Scientist: The target is a bacterial DUF4314 domain-containing protein: MNEWERLHQQAKRYQTEYPPGTRIMLLSTGRDPNPVEDQTRGTVKVVDDIGTLHCSFDNGRSLGVVPGEDSFRKLTEEELAEEQESGMTEDQGPVMGM

The starting minibinder is: QTLDDFFDFAVEFKAEDPERKANFLLAGDDSAVAAFFHDNLLYLITWSKDEGEIVLSLIKELKDDEEFYEFFKKNYRPR

A model of the two together, with the target as the first chain:
């Protein structure tokens, strides 16, 4: 199996584990001239065929997260529940003129 | 067109032919490039914030998957 085939097989695992819409937290990046701040939450848009997680972060940034070079994790069930509670009023401005 | 439009286009392009291999050379705030390989043809989809247009280009023929991977290795910049 050549290196491409090995990376691609690895990427299929990440594609299964991090489907589009998966909520993650960025824990650290390597050296980056324009880093995303640690502990910024984001959403996986797509995992490519070599295993890079292309994410949109809640601070408006977009970054390719590389497993094994960058540190990240999925949000916990508790964190996901807290996010849903913060958005419990599905309209965050229930009456803007109040 | 936005970076989200770029990802939508690239995903749709791959879905039209599941045999296409798709690797993202670069995708960040200001620009994005994805490479696709199938039937010995290398395609690029490109986007930049300044131009705002998503462009699909046929680049060249490659012999096999190893040439595609070597092209990718030389040009891959995850950010």
């Amino acid at each position: 199996m050549n290196e491409w085939e090995r990376l691609h097989q690895q990427a299929k695992r990440y594609q299964t584990e991090y489907p589009p819409g998966t909520r993650i937290m960025l824990l650290s990046t390597g050296r980056d001239p324009n880093p995303v701040e640690d502990q910024t939450r984001g959403t996986v848009k797509v995992v490519d065929d070599i295993g890079t997680l292309h994410c949109s972060f809640d601070n408006g940034r977009s970054l390719g997260v590389v497993p094994g070079e960058d540190s990240f994790r999925k949000l916990t069930e508790e964190e996901l529940a807290e996010e849903q509670e913060s958005g419990m009023t599905e309209d965050q401005g229930p009456v803007m003129g109040m | 067109q936005t970076l989200d439009d770029f990802f939508d286009f690239a995903v749709e392009f791959k879905a039209e032919d599941p045999e296409r291999k798709a690797n993202f050379l670069l995708a960040g705030d200001d620009s994005a490039v994805a490479a696709f390989f199938h039937d010995n043809l290398l395609y690029l989809i490109t986007w930049s914030k300044d131009e705002g247009e998503i462009v699909l280009s046929l680049i060249k023929e490659l012999k096999d998957d190893e040439e595609f991977y070597e092209f990718f290795k030389k040009n891959y910049r995850p950010r």

All structures and binding effects here are computational predictions, not experimental measurements.

Scientist: The first mutant has L3N, F24N and Y69R. Binder L3 grazes target S62, F24 rests on target D48 and H54, and Y69 lies against target E3, W4 and L7. Is it predicted to bind more strongly than the starting design?

Colleague: No, far more weakly. The model cannot place it reliably. Losing two aromatic rings may remove much of the packing, but the changes cannot be separated.

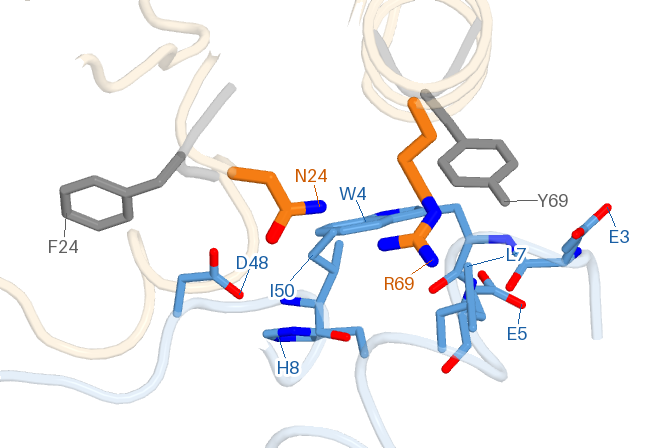
Y69R and F24N overlaid on the earlier pose near target W4, L7 and D48, with old side chains gray, new ones orange and target residues blue. Dashes in these pictures mark polar contacts in a single prediction; the text follows the consensus of the predictions, so the two can differ.

Scientist: Next are K21L, D29Y and F72W. Binder K21 contacts target W4, D29 forms a salt bridge with target R61, and F72 touches target I50. Is the binder likely to get stickier?

Colleague: No, likely far less sticky, with no dependable pose. Removing a charge pair while adding bulk could be the trouble.

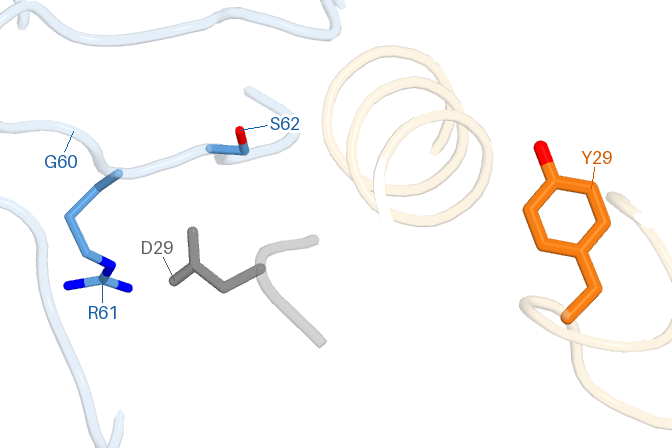
D29Y overlaid on the earlier pose near target R61 and S62.

Scientist: D29P and F72K alter two of those positions, alongside R79K. Binder R79 pairs with target D32 and D70 and hydrogen-bonds to the target's G64 backbone. Does predicted binding get worse or better?

Colleague: Worse, most likely, and the placement is uncertain. Lysine keeps the charge but lacks arginine's broad hydrogen-bonding head, one possible cost among several.

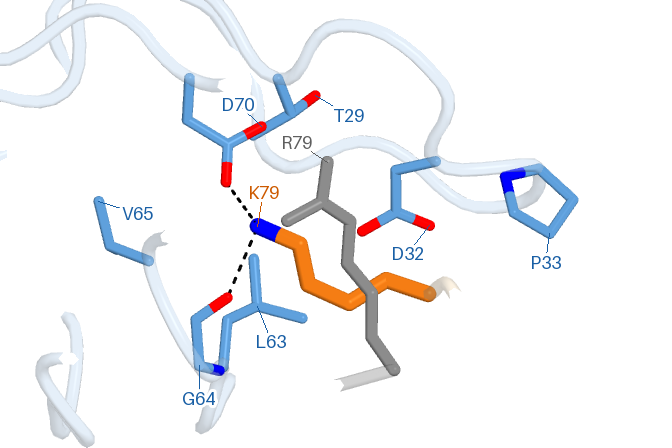
R79K near target D32, G64 and D70.

Scientist: Now D29Y and R79W remove both those charged residues, while K73Q replaces a lysine skimming target E3. Is this a stronger predicted binder than the running best?

Colleague: No, weaker, without a trustworthy pose. Each change neutralizes a residue facing an opposite charge, which may matter collectively.

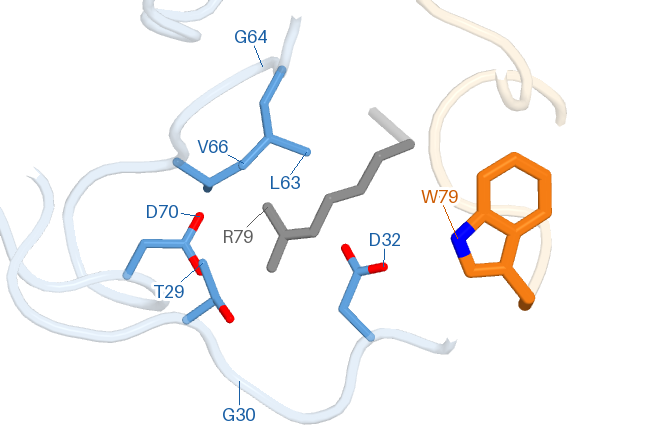
R79W overlaid on the earlier pose near target D32, G64 and D70.

Scientist: A27N replaces a strand alanine that just brushes target H54 and G64. Is it likely to make the binder stickier?

Colleague: Yes, likely stickier, so it becomes the running best. Binder N27 makes no lasting contact itself. Elsewhere, binder K21 gains target H8, Y69 gains target I50, and N23 bonds to the target's D49 backbone, while some contacts go, including the salt bridge to target R61. The benefit seems indirect.

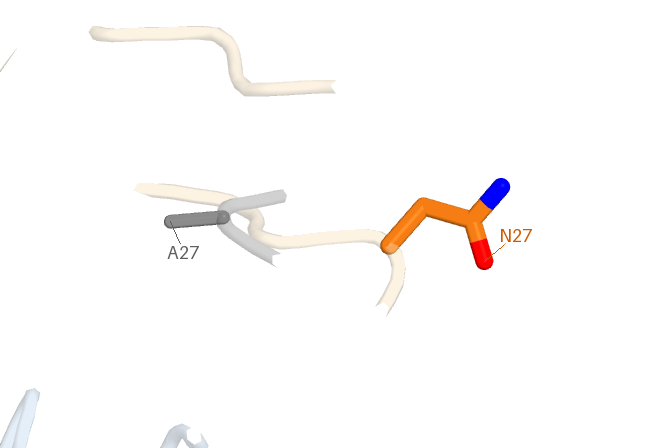
A27N, with no target residue close enough to draw.

Scientist: Keeping A27N, take K21L alone. The lysine now lies against target W4, H8 and D49. Is binding expected to worsen or improve?

Colleague: To worsen greatly, with no reliable pose. Lysine's long chain can line an aromatic ring while its charged tip complements an aspartate. Short, branched leucine probably cannot do both jobs.

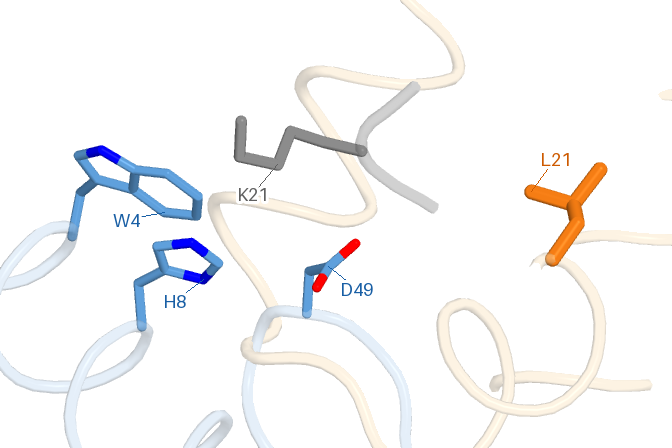
K21L overlaid on the earlier pose near target W4, H8 and D49.

Scientist: Consider K14I, A22G and E66S. Binder K14 grazes target D49, A22 makes backbone hydrogen bonds with it, and E66 hydrogen-bonds to target N2. Is predicted binding stronger?

Colleague: No, weaker, and the binder shifts. Its I14 and S66 hold no steady contacts, G22 hardly reaches target D49, and K21 leaves target W4 and H8. Flexible glycine may loosen the strand, though it is not tested alone.

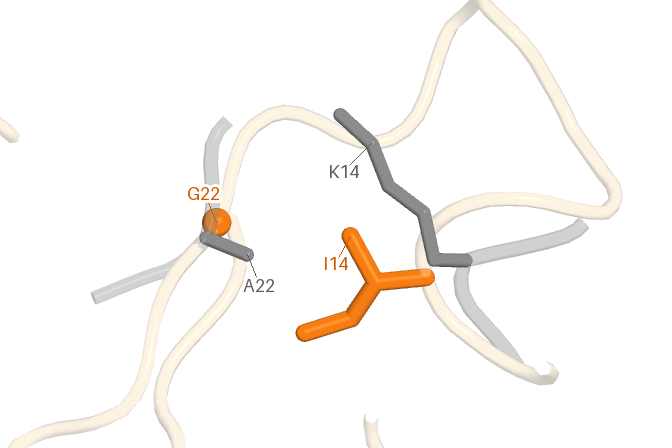
A22G and K14I, with no target residue close enough to draw.

Scientist: What about L26E, D65F and Y69R? Binder L26 lightly touches target H54, S62 and L63, D65 meets target W4, and Y69 spans target E3, W4, L7 and I50. Likely stickier?

Colleague: No, likely far less sticky. Binder E26 adds hydrogen bonds to target H54 and G64, and F65 covers target W4 and I50, but R69 keeps only target L7 and I50. The additions may not repay losing tyrosine or placing charges against nonpolar surface.

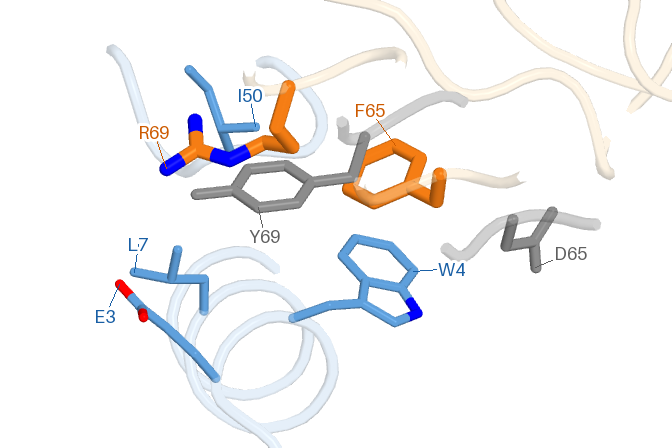
Y69R and D65F near target E3, W4, L7 and I50.

Scientist: F24K replaces the ring lying across target V46, D48 and H54. Does predicted binding get worse or better?

Colleague: Much worse, most likely, and no convincing pose emerges. Despite the nearby aspartate, this spot seems to need a flat, nonpolar side chain more than a positive charge.

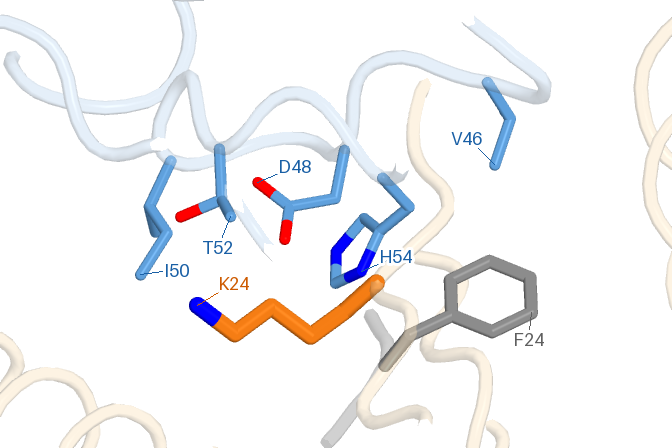
F24K near target V46, D48 and H54.

Scientist: Next come D4N, K14R and N23E. Binder D4 pairs with target K45, K14 skims target D49, and N23 hydrogen-bonds to the target backbone at D49 and I50. Is this a stronger predicted binder?

Colleague: No, far weaker. Binder R14 gains a salt bridge with target D49, but N4 loses the one with target K45. Binder E23 touches target I50 without those backbone bonds, and its charge may be unwelcome beside target D48 and D49.

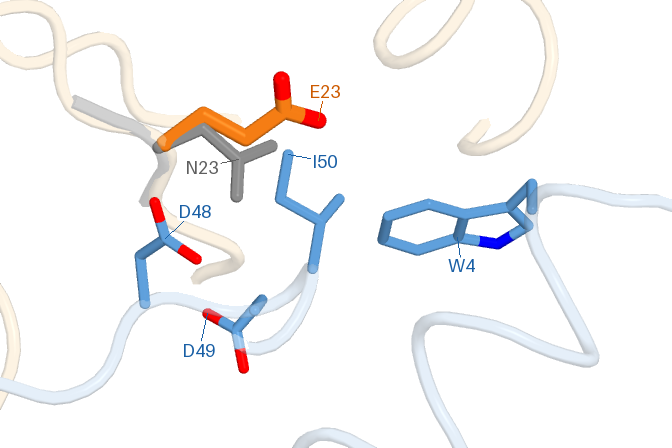
N23E near target D48, D49 and I50.

Scientist: K21E reverses the charge beside target W4, H8 and D49. Is the binder likely to be stickier?

Colleague: No, likely less sticky. Binder E21 still contacts target W4, but loses target H8 and probably repels target D49. Leucine fares worse still, so a long, polar side chain may count as well as the charge.

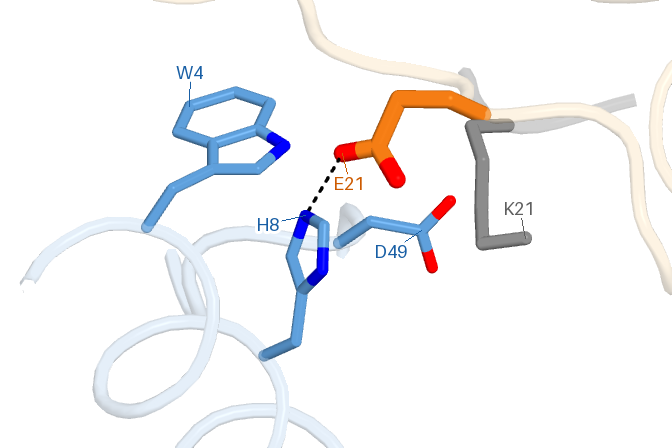
K21E near target W4, H8 and D49.

Scientist: Now L3F, E66D and K73R. Binder L3 brushes target S62, E66 bonds to target N2, and K73 now pairs with target E3. Is binding expected to worsen or improve?

Colleague: To worsen sharply, leaving the pose uncertain. Even conservative changes alter reach and bulk, but there are no reliable contacts to explain this.

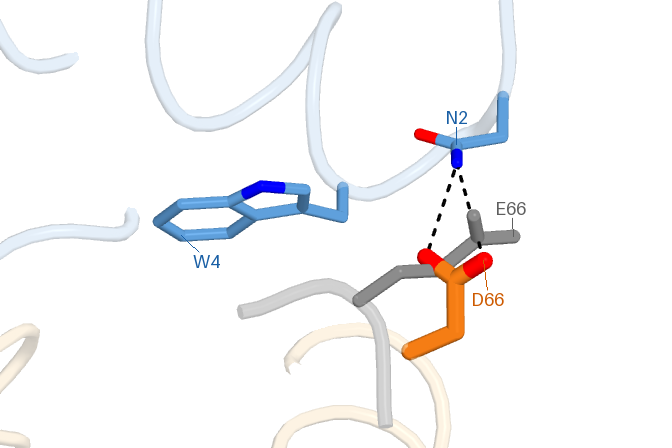
E66D near target N2 and W4.

Scientist: Take K14W, A22K and D29Y. Binder K14 and A22 sit by target D49, and D29 bonds to the target's S62 backbone. Is predicted binding stronger than the running best?

Colleague: No, far weaker. Binder W14 reaches target V46, K22 keeps the backbone bonds, and Y29 trades target S62 for N34 and R61. Elsewhere, links to target K45 and H8 disappear, so the larger side chains may unsettle the fit.

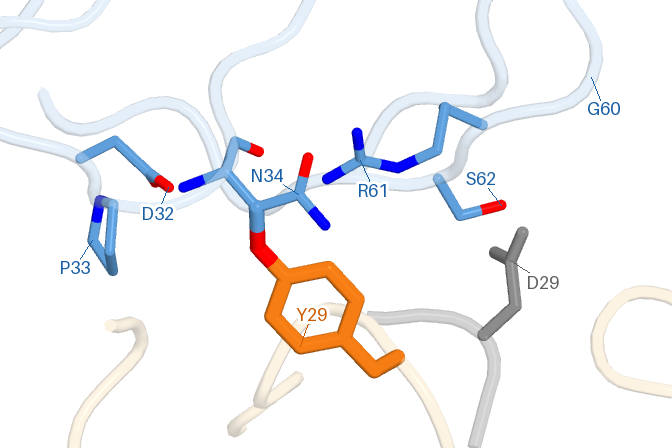
D29Y near target N34, R61 and S62.

Scientist: F7M changes a helix residue resting on target K45, V46 and H54. Likely stickier?

Colleague: No, likely about unchanged, so the running best stays. Binder M7 keeps only target K45, and binder D4 loses its salt bridge. Binder V11 now meets target V46, which may compensate.

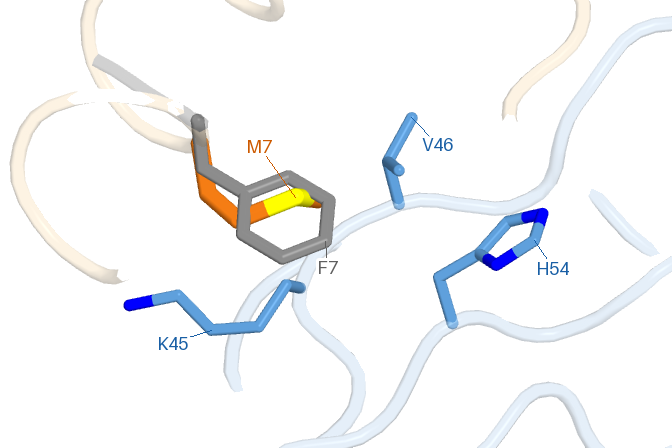
F7M near target K45, V46 and H54.

Scientist: How about F24M, D29G and Y69R? They replace the ring on target V46 and H54, the aspartate by target S62, and the ring on target W4 and L7. Worse or better predicted binding?

Colleague: Far worse, most likely, with no credible placement. As in the first mutant, losing both rings is a plausible but unproven cause.

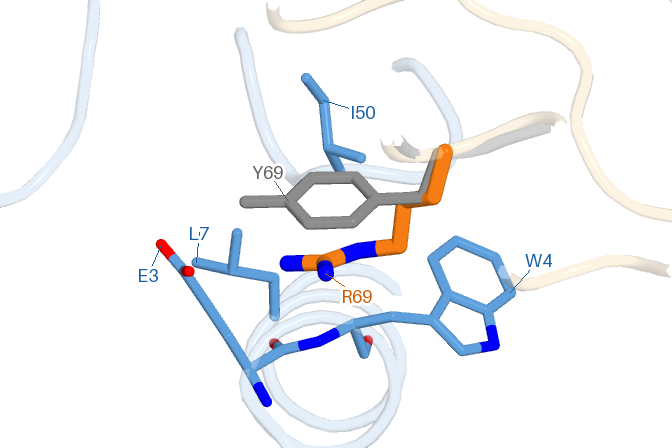
Y69R overlaid on the earlier pose near target E3, W4, L7 and I50.

Scientist: Then N23L, F37Y and E51T. Binder N23 bonds to the target backbone at D49 and I50, while F37 and E51 have no consistent target contact. Is this a stronger predicted binder?

Colleague: Yes, far stronger, and all three join A27N in the running best. Binder L23 nestles against target D49 and I50, while Y37 and T51 still make no steady contact. Binder P78 gains target I50 as F72 loses it, and R79 gains target V66. Leucine against isoleucine is a natural hydrophobic match, but no mutant isolates its contribution.

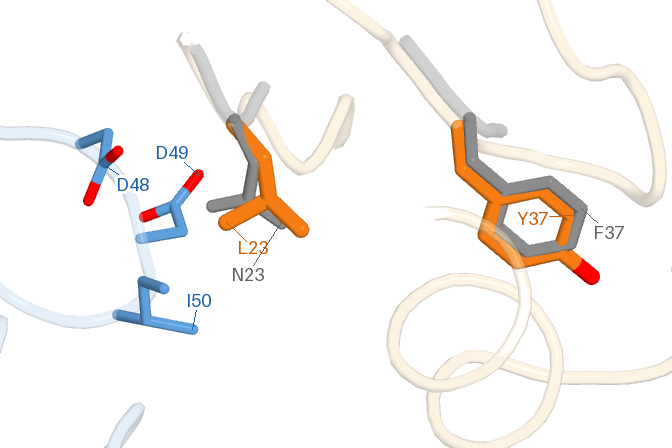
N23L and F37Y, with target D48, D49 and I50.

Scientist: On that design, Y69M replaces the tyrosine covering target E3, W4, L7 and I50. Is it likely to make the binder stickier?

Colleague: No, likely far less sticky. Binder M69 retains only target W4, and contacts with target D49, R61 and L63 slip elsewhere. Hydrophobicity alone seems insufficient without the ring's breadth.

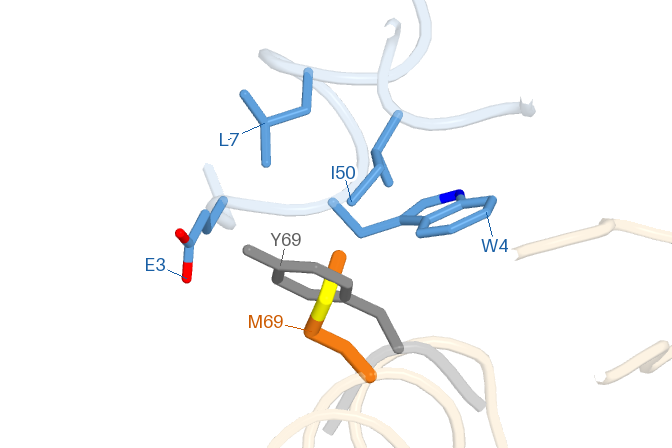
Y69M near target E3, W4, L7 and I50.

Scientist: Which design is best overall?

Colleague: The one with N23L, A27N, F37Y and E51T, predicted to bind far better than the start: QTLDDFFDFAVEFKAEDPERKALFLLNGDDSAVAAFYHDNLLYLITWSKDTGEIVLSLIKELKDDEEFYEFFKKNYRPR

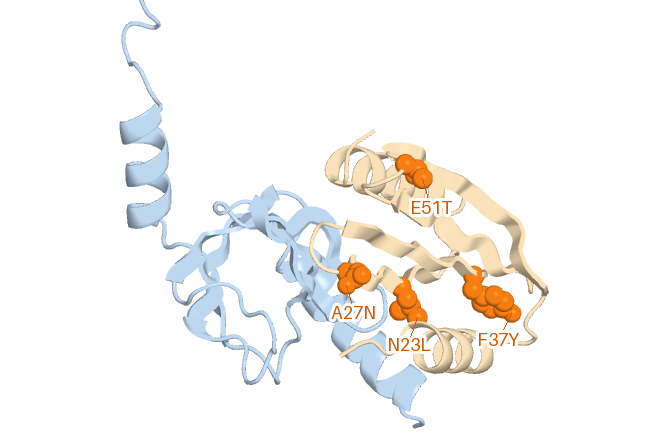
The final complex, target pale blue and binder pale orange, with changed side chains as orange spheres.

Scientist: What does this target want from a binder?

Colleague: The predictions favor a binder strand hydrogen-bonded to target D48 and D49 through the backbone of A22 and F24. Along it, they favor lysine at 21 against target W4, H8 and D49, and phenylalanine at 24 over target V46 and H54. Tyrosine at binder position 69 covers target W4, L7 and I50. Single changes support all three side chains.

Leucine at binder 23 appears to suit target I50, though that evidence comes from a combination, and asparagine at 27 helps without steady contact. Binder position 7 tolerates methionine. Around this core, binder D4, K14, K73 and R79 pair with target K45, D49, E3 and D70 respectively, although none is tested alone.

The predictions argue against losing the rings at binder 24 and 69, replacing binder K21, or putting negative charge beside target D49. They also show that new contacts need not make up for disturbing the existing fit.